# Mutating a nanobody against a stress-response A/B barrel protein

The target is the stress-response A/B barrel domain-containing protein from Emiliania huxleyi: MYVEKEIPAGFFLSREAAHDAQQLTTLATALAMPVRHIVMFGIKEGTTEAQISTLKTGLAGLKSKIPEIKSFELGFDLKLKGGQTHPAGKNRSCSWAPTFDTKEAYEVYETHEAHIEVINDCIKPIIEPGTRAAIQYEMEE

The starting nanobody, numbered sequentially, is: DVQLQASGGGSVQAGGSLRLSCVASQNLDDDTILGWYRQVPGSQRERVALIYFAGTTPAGSVEGRFTISRDNAKNSIYLQMNNLKPEDSAVYYCRAFDDGDYWGQGTQVTVSS

The two are predicted to dock like this:
Amino acid sequence: MYVEKEIPAGFFLSREAAHDAQQLTTLATALAMPVRHIVMFGIKEGTTEAQISTLKTGLAGLKSKIPEIKSFELGFDLKLKGGQTHPAGKNRSCSWAPTFDTKEAYEVYETHEAHIEVINDCIKPIIEPGTRAAIQYEMEE
Amino acid sequence: DVQLQASGGGSVQAGGSLRLSCVASQNLDDDTILGWYRQVPGSQRERVALIYFAGTTPAGSVEGRFTISRDNAKNSIYLQMNNLKPEDSAVYYCRAFDDGDYWGQGTQVTVSS
Repeated sequence: MYVEKEIPAGFFLSREAAHDAQQLTTLATALAMPVRHIVMFGIKEGTTEAQISTLKTGLAGLKSKIPEIKSFELGFDLKLKGGQTHPAGKNRSCSWAPTFDTKEAYEVYETHEAHIEVINDCIKPIIEPGTRAAIQYEMEE
Repeated sequence: DVQLQASGGGSVQAGGSLRLSCVASQNLDDDTILGWYRQVPGSQRERVALIYFAGTTPAGSVEGRFTISRDNAKNSIYLQMNNLKPEDSAVYYCRAFDDGDYWGQGTQVTVSS
């Protein structure tokens, strides 16, 4: 991926060459399919309201810290009929579902410092063992 | 049950380097948070650095001086410590944080001025 912020590299580009490179990058972005990451997990019995608030604030705050997050949904299970029926008891009660313009943007998010801190400080302390499940897929228009 | 064995501590003069190692008794899942923490007597353990897949998060006080890394083939995590200062003296603990929370026994680092 080309990075235009490096002054010495940009110094050798003609205006015409720089214009063409920007057009190709813009077109490639326009053709890329958006990606949805959905992770669900269960929350330990005895988790406090303060810990839930920390989880909500941490996850929602990722959007301002990680520009690659285009949008997100964060939700908690309503306990409606048909839910909480996992045959091994590994029920999930929370869903975090950010979206990204490209698969590459998701990959930047995955290893981003802010994301790692939220996992360590907000999720791992309250996650019910064995309940995490995640998928990533291309969103259809 | 995962067991973690930390090693590589010792005494060094300020400005020196050390490399800490931590070996896990079994393979760790890729989504495990691995890390190094340190503790001075009478204080709480403080985070030094975390690693998750290829992403790392060094604490501000050690940024640019310490590098965390992992070798999955050896079930090991490392902490390369450069330009050591007397305030880096502490017991260093490795941690594996997945569904369970596992800690190594610690290794002493002593930096003399």

All structures and binding outcomes here are computed rather than measured.

## I to L at position 33, F to Y at position 97

The starting design is our first reference. Its I33 (CDR1) rests on the target's I119 and N120, and its F97 (CDR3) on the target's K124 and P125. On a quick pass, the pair seems to hurt predicted binding badly. No reliable pose emerges, and either the shifted branch point or the added hydroxyl could be responsible.

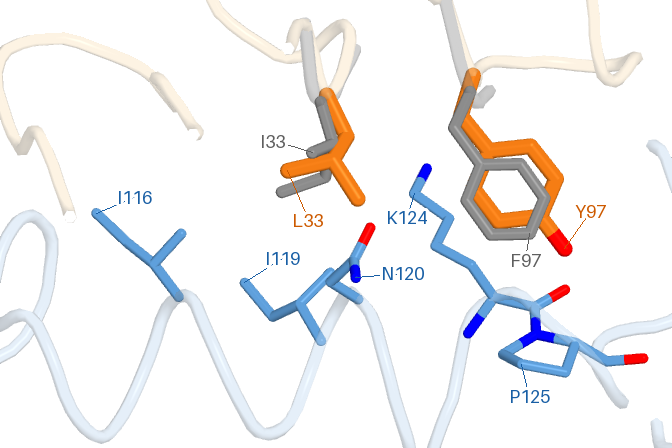
I to L at 33 and F to Y at 97, laid onto the reference pose near target I119, N120, K124 and P125, with old side chains gray, new ones orange and target residues blue. These views use one predicted model apiece and draw its polar contacts as dashes; some don't hold up in repeat predictions, and the text doesn't count them.

## D to Y at position 99

The binder's D99 (CDR3) touches target P129 and hydrogen-bonds to the backbone of G130. The predicted affinity with Y falls far below the reference's. The mutant has no convincing placement, perhaps because a bulky ring cannot reproduce a short carboxylate's bond to this loop.

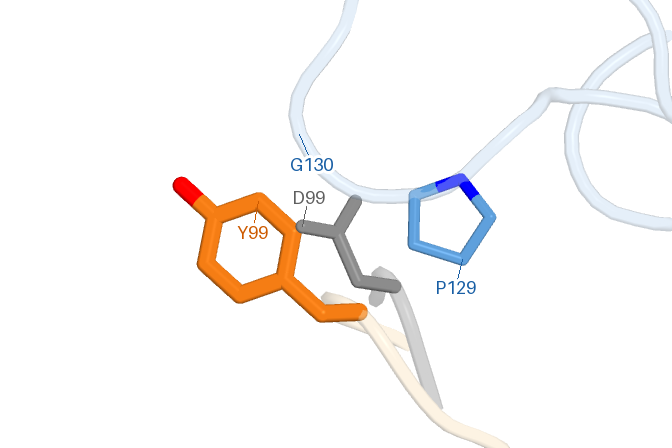
D to Y at 99, overlaid on the reference pose beside target P129 and G130.

## T to N at position 57

The binder's T57 (CDR2) lies against E113 and E117 on a target helix. Applied here, N yields a much looser modelled binder. Its pose is uncertain, but threonine's compact, branched shape may matter more than polarity alone.

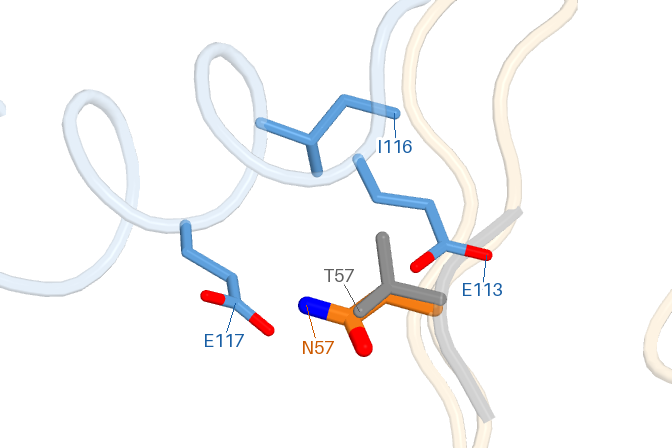
T to N at 57, overlaid on the reference pose near target E113, I116 and E117.

## I to W at position 33

This mutation replaces only the binder's I33, which contacts target I119 and N120. Assuming the binder acquires W, the complex is expected to be far less stable. No dependable pose results, and the indole is probably too large for the space.

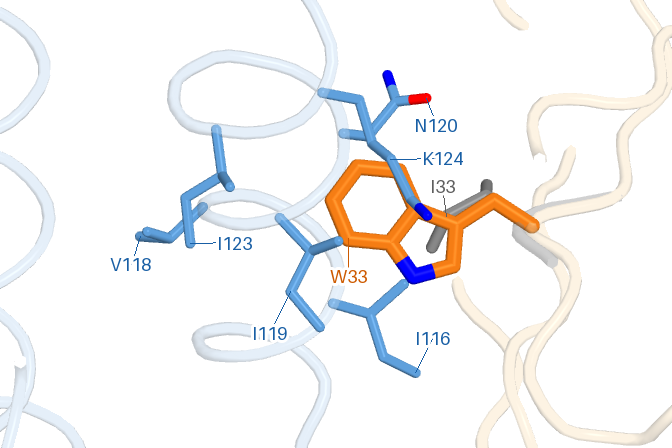
I to W at 33, overlaid on the reference pose near target I119, N120 and K124.

## D to E at position 98

The binder's D98 (CDR3) only grazes target K124. With E, the binder ends up binding far worse in the prediction. It finds no clear placement, and so faint an original contact does not explain the loss.

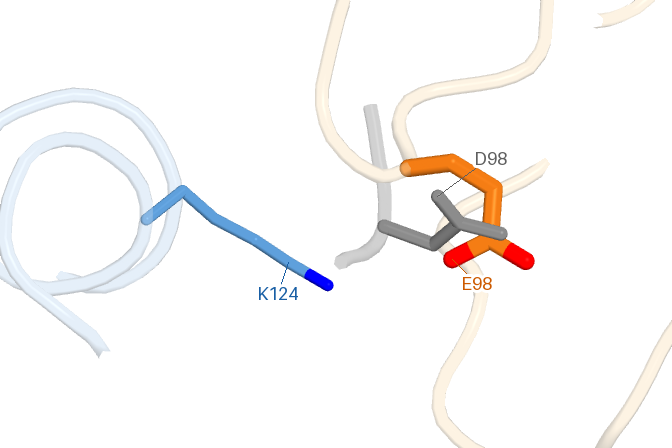
D to E at 98, with target K124.

## Y to V at position 52, T to D at position 56

In CDR2, Y52 covers the target's I116 and I119, while T56 brushes its E113 and I116. A first look suggests serious harm to predicted binding. The pose is unresolved. Valine may leave the isoleucines uncovered, or aspartate may repel the target's glutamates.

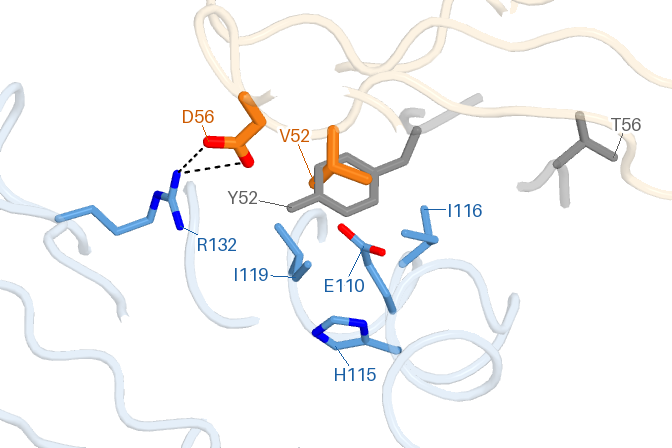
Y to V at 52 and T to D at 56, near target E110, I116 and I119.

## T to S at position 32, F to Y at position 53

The binder's T32 (CDR1) has no lasting target contact, and its F53 (CDR2) leans on target E110. The predicted affinity conferred by the pair exceeds that of the reference, so this mutant takes its place.

S32 now skims target K124, and Y53 stays on E110. Binder T57 picks up target I116, while D99 loses its bond to target G130. A hydroxyl may suit the acidic neighbor, though neither mutation is tested alone.

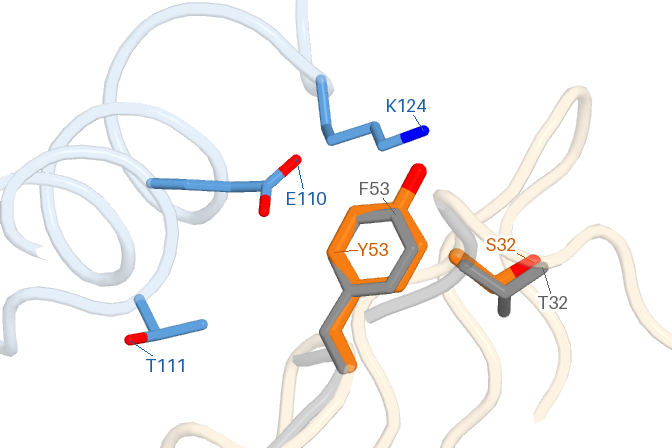
T to S at 32 and F to Y at 53, with target E110, T111 and K124.

## D to Y at position 31, Y to G at position 52

The binder's D31 (CDR1) makes a backbone hydrogen bond to target K124 and a salt bridge with R132. Its Y52 covers target I116 and I119. Together, these mutations yield a far looser predicted binder. No trustworthy pose remains, plausibly because a charge pair and a hydrophobic contact disappear at once.

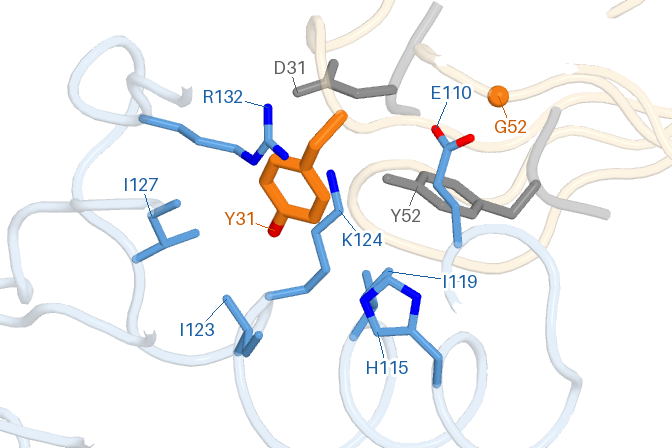
D to Y at 31 and Y to G at 52, near target I119, K124 and R132.

## Y to L at position 53, F to L at position 97

The binder's Y53 meets target E110, and its F97 meets K124 and P125. If both become L, the modelled complex is less stable. L53 reaches target E110 and T111, while L97 touches N120 and K124 but loses P125. Giving up the ring's packing against proline may be costly, although position 53 could share the blame.

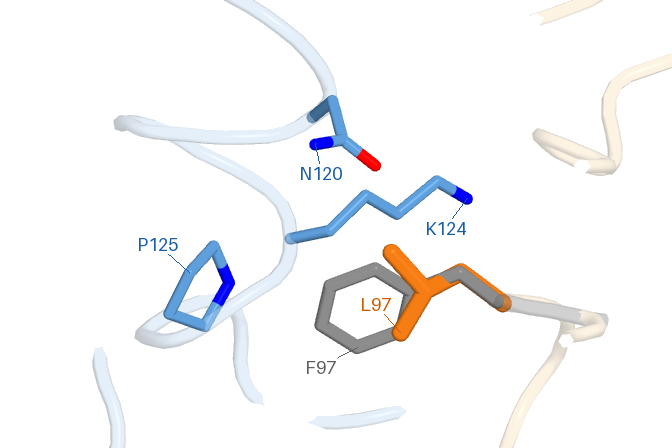
F to L at 97, with target N120, K124 and P125.

## T to E at position 57, F to W at position 97

In the reference, T57 contacts target E113 and I116, and F97 contacts target K124 and P125. As for this pair, predicted binding ends up much worse. The mutant cannot be placed reliably. Glutamate beside an acidic helix and an oversized ring are both plausible causes.

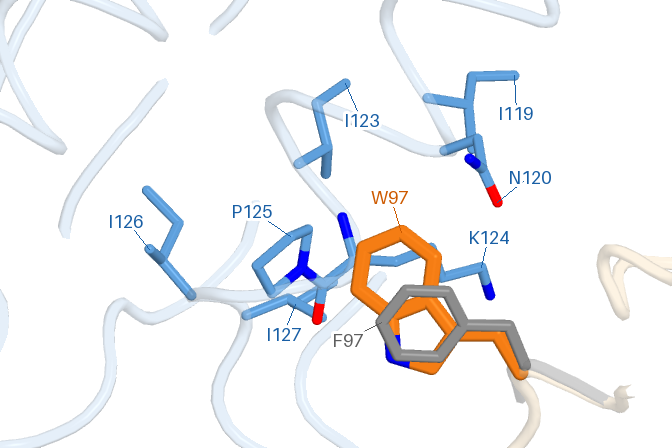
F to W at 97, overlaid on the reference pose near target N120, K124 and P125.

## I to V at position 33, A to T at position 54

The binder's I33 now touches target I119, N120 and K124, while A54 (CDR2) just reaches target T111. On a quick pass, the pair seems to help predicted binding, and it becomes the reference.

Both new residues keep the old partners, so the contacts do not explain the gain. Valine may fit more easily while preserving isoleucine's branching, but T54 could contribute too.

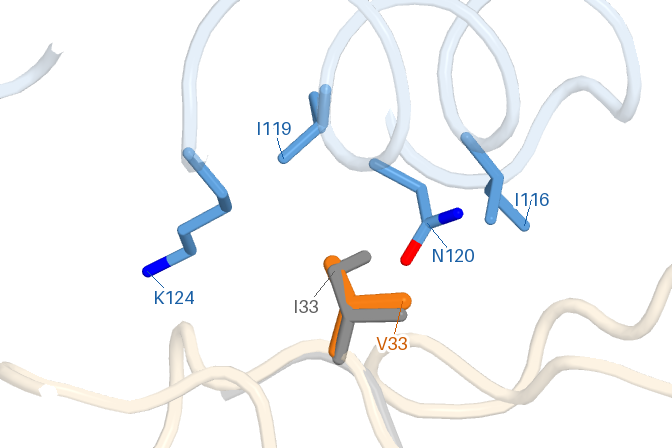
I to V at 33, with target I116, I119, N120 and K124.

## V to W at position 33, T to H at position 57

The binder's V33 sits against target I119, N120 and K124, and its T57 against E113 and I116. This mutant's computed affinity trails the reference's by a wide margin. Its pose is undetermined. W at 33 already fares poorly alone, so we learn little about histidine.

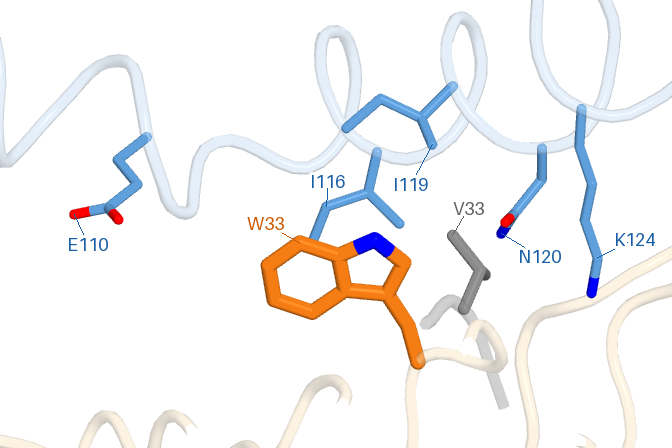
V to W at 33, near target I119, N120 and K124.

## Y to L at position 52, D to G at position 98

The binder's Y52 lies over target I116 and I119, and its D98 lightly touches K124. These mutations yield a much weaker predicted binder. No credible pose appears. Leucine may lack the ring's breadth, or glycine may loosen CDR3.

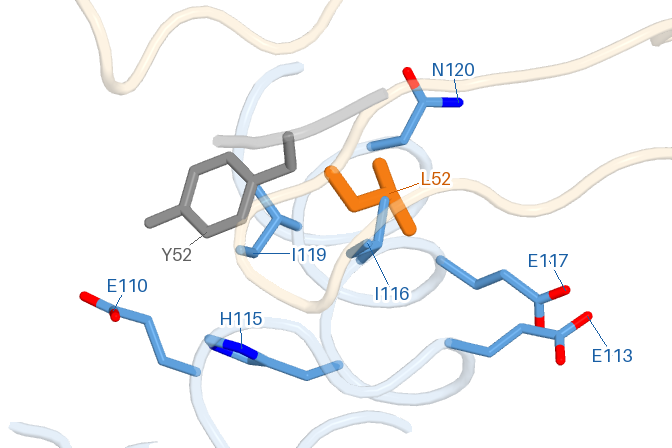
Y to L at 52, overlaid on the reference pose near target I116 and I119.

## L to V at position 50

The binder's L50 (CDR2) nestles against target I116 and N120. Assuming it becomes V, the complex is predicted to be far less stable. The placement is unclear, but valine is probably too short to reach the helix.

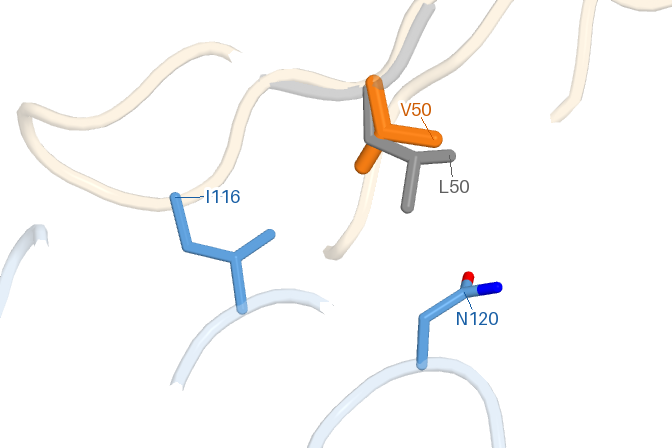
L to V at 50, overlaid on the reference pose with target I116 and N120.

## Y to R at position 53

The binder's Y53 rests on target E110. With R, the binder ends up binding better in the model, and this mutant becomes the reference.

R53 keeps the packing and adds a salt bridge to E110, which likely outweighs the nearby positive charge of target R132. Binder D31 also gains a salt bridge with target K124 and packs against R132.

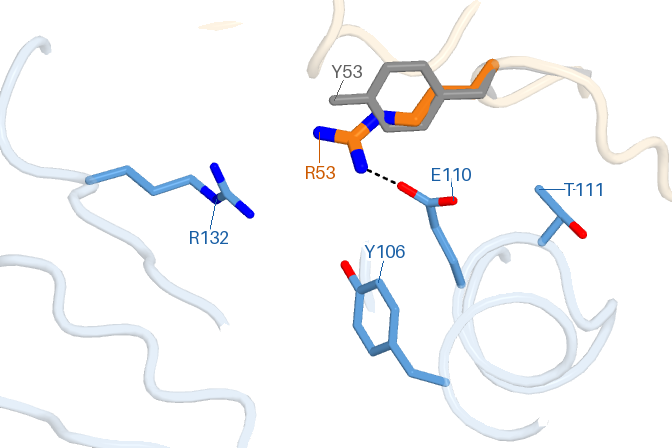
Y to R at 53, with target Y106, E110, T111 and R132.

## D to N at position 31, V to S at position 33

The binder's D31 pairs with target K124 and R132, and its V33 contacts I119, N120 and K124. At first glance, the pair seems very harmful to predicted binding.

N31 keeps the backbone bond to target K124 and hydrogen-bonds to R132, but both salt bridges vanish. S33 hydrogen-bonds to target N120 but leaves I119 and K124. The new bonds apparently cannot replace the lost charge and packing.

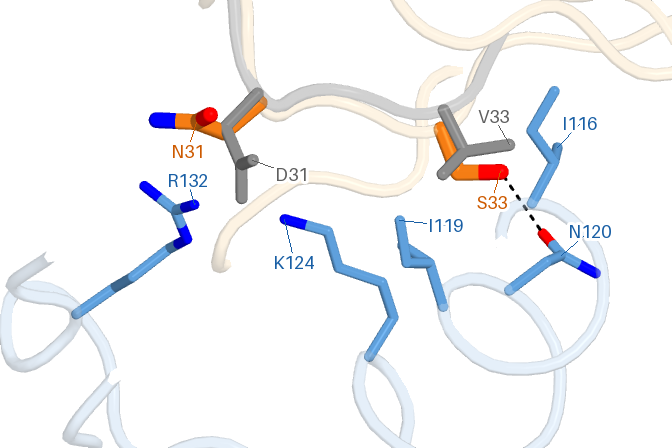
D to N at 31 and V to S at 33, near target I119, N120, K124 and R132.

## D to Q at position 98

The binder's D98 makes only glancing contact with target K124. The predicted affinity with Q roughly equals that of the reference, which stays unchanged. Q98 grazes the same lysine, so the charge seems dispensable. Why the similarly sized E fares so poorly remains unexplained.

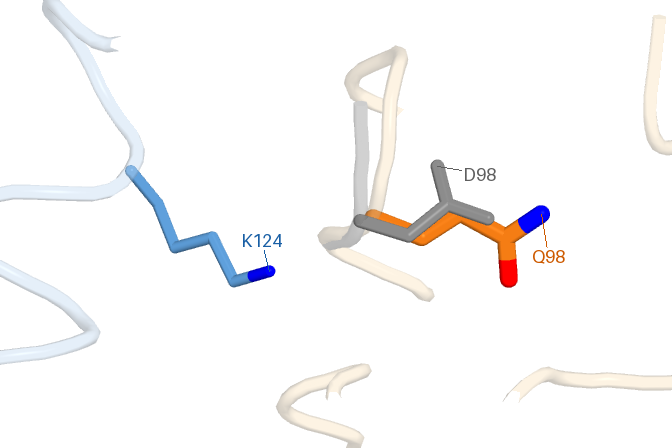
D to Q at 98, with target K124.

## What the predictions favor

The best design carries T to S at position 32, I to V at 33, F to R at 53 and A to T at 54. It is predicted to bind far better than the start, with a confidently modelled interface.

Its sequence is: DVQLQASGGGSVQAGGSLRLSCVASQNLDDDSVLGWYRQVPGSQRERVALIYRTGTTPAGSVEGRFTISRDNAKNSIYLQMNNLKPEDSAVYYCRAFDDGDYWGQGTQVTVSS

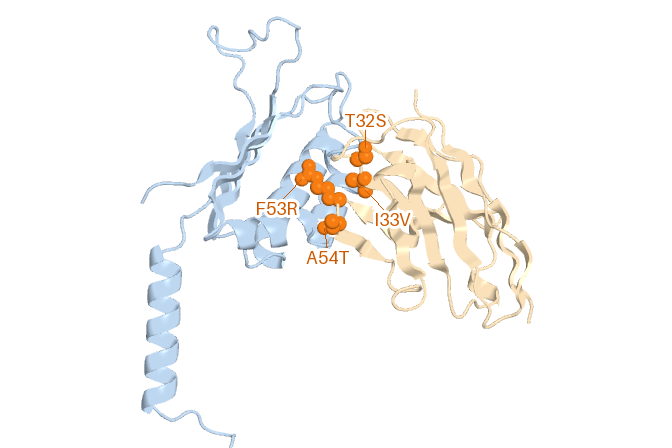
The final complex, with the target pale blue, the binder pale orange and side chains that differ from the start as orange spheres.

The predictions favor closely fitted hydrophobic side chains over the target's I116, I119 and N120: a small branched V33, a longer L50 and an aromatic Y52. The binder's F97 extends this cover to target K124 and P125. The evidence for V33, Y52 and F97 comes from paired mutations and is less certain.

Around that core, they favor complementary charges. Binder D31 pairs with target K124 and R132, R53 with target E110, and framework R47 with target E117 and D121. Framework Y37 hydrogen-bonds to target N120, although neither framework position is varied. Compact residues suit binder T57, beside target E113 and E117, and D99, whose bond to target G130 is present again in the final model.

The changes to avoid are W at 33, V at 50, N at 57, E at 98 and Y at 99, each strongly disfavored alone. Paired mutants also caution against removing the charge at 31, losing the ring at 52 or replacing F97.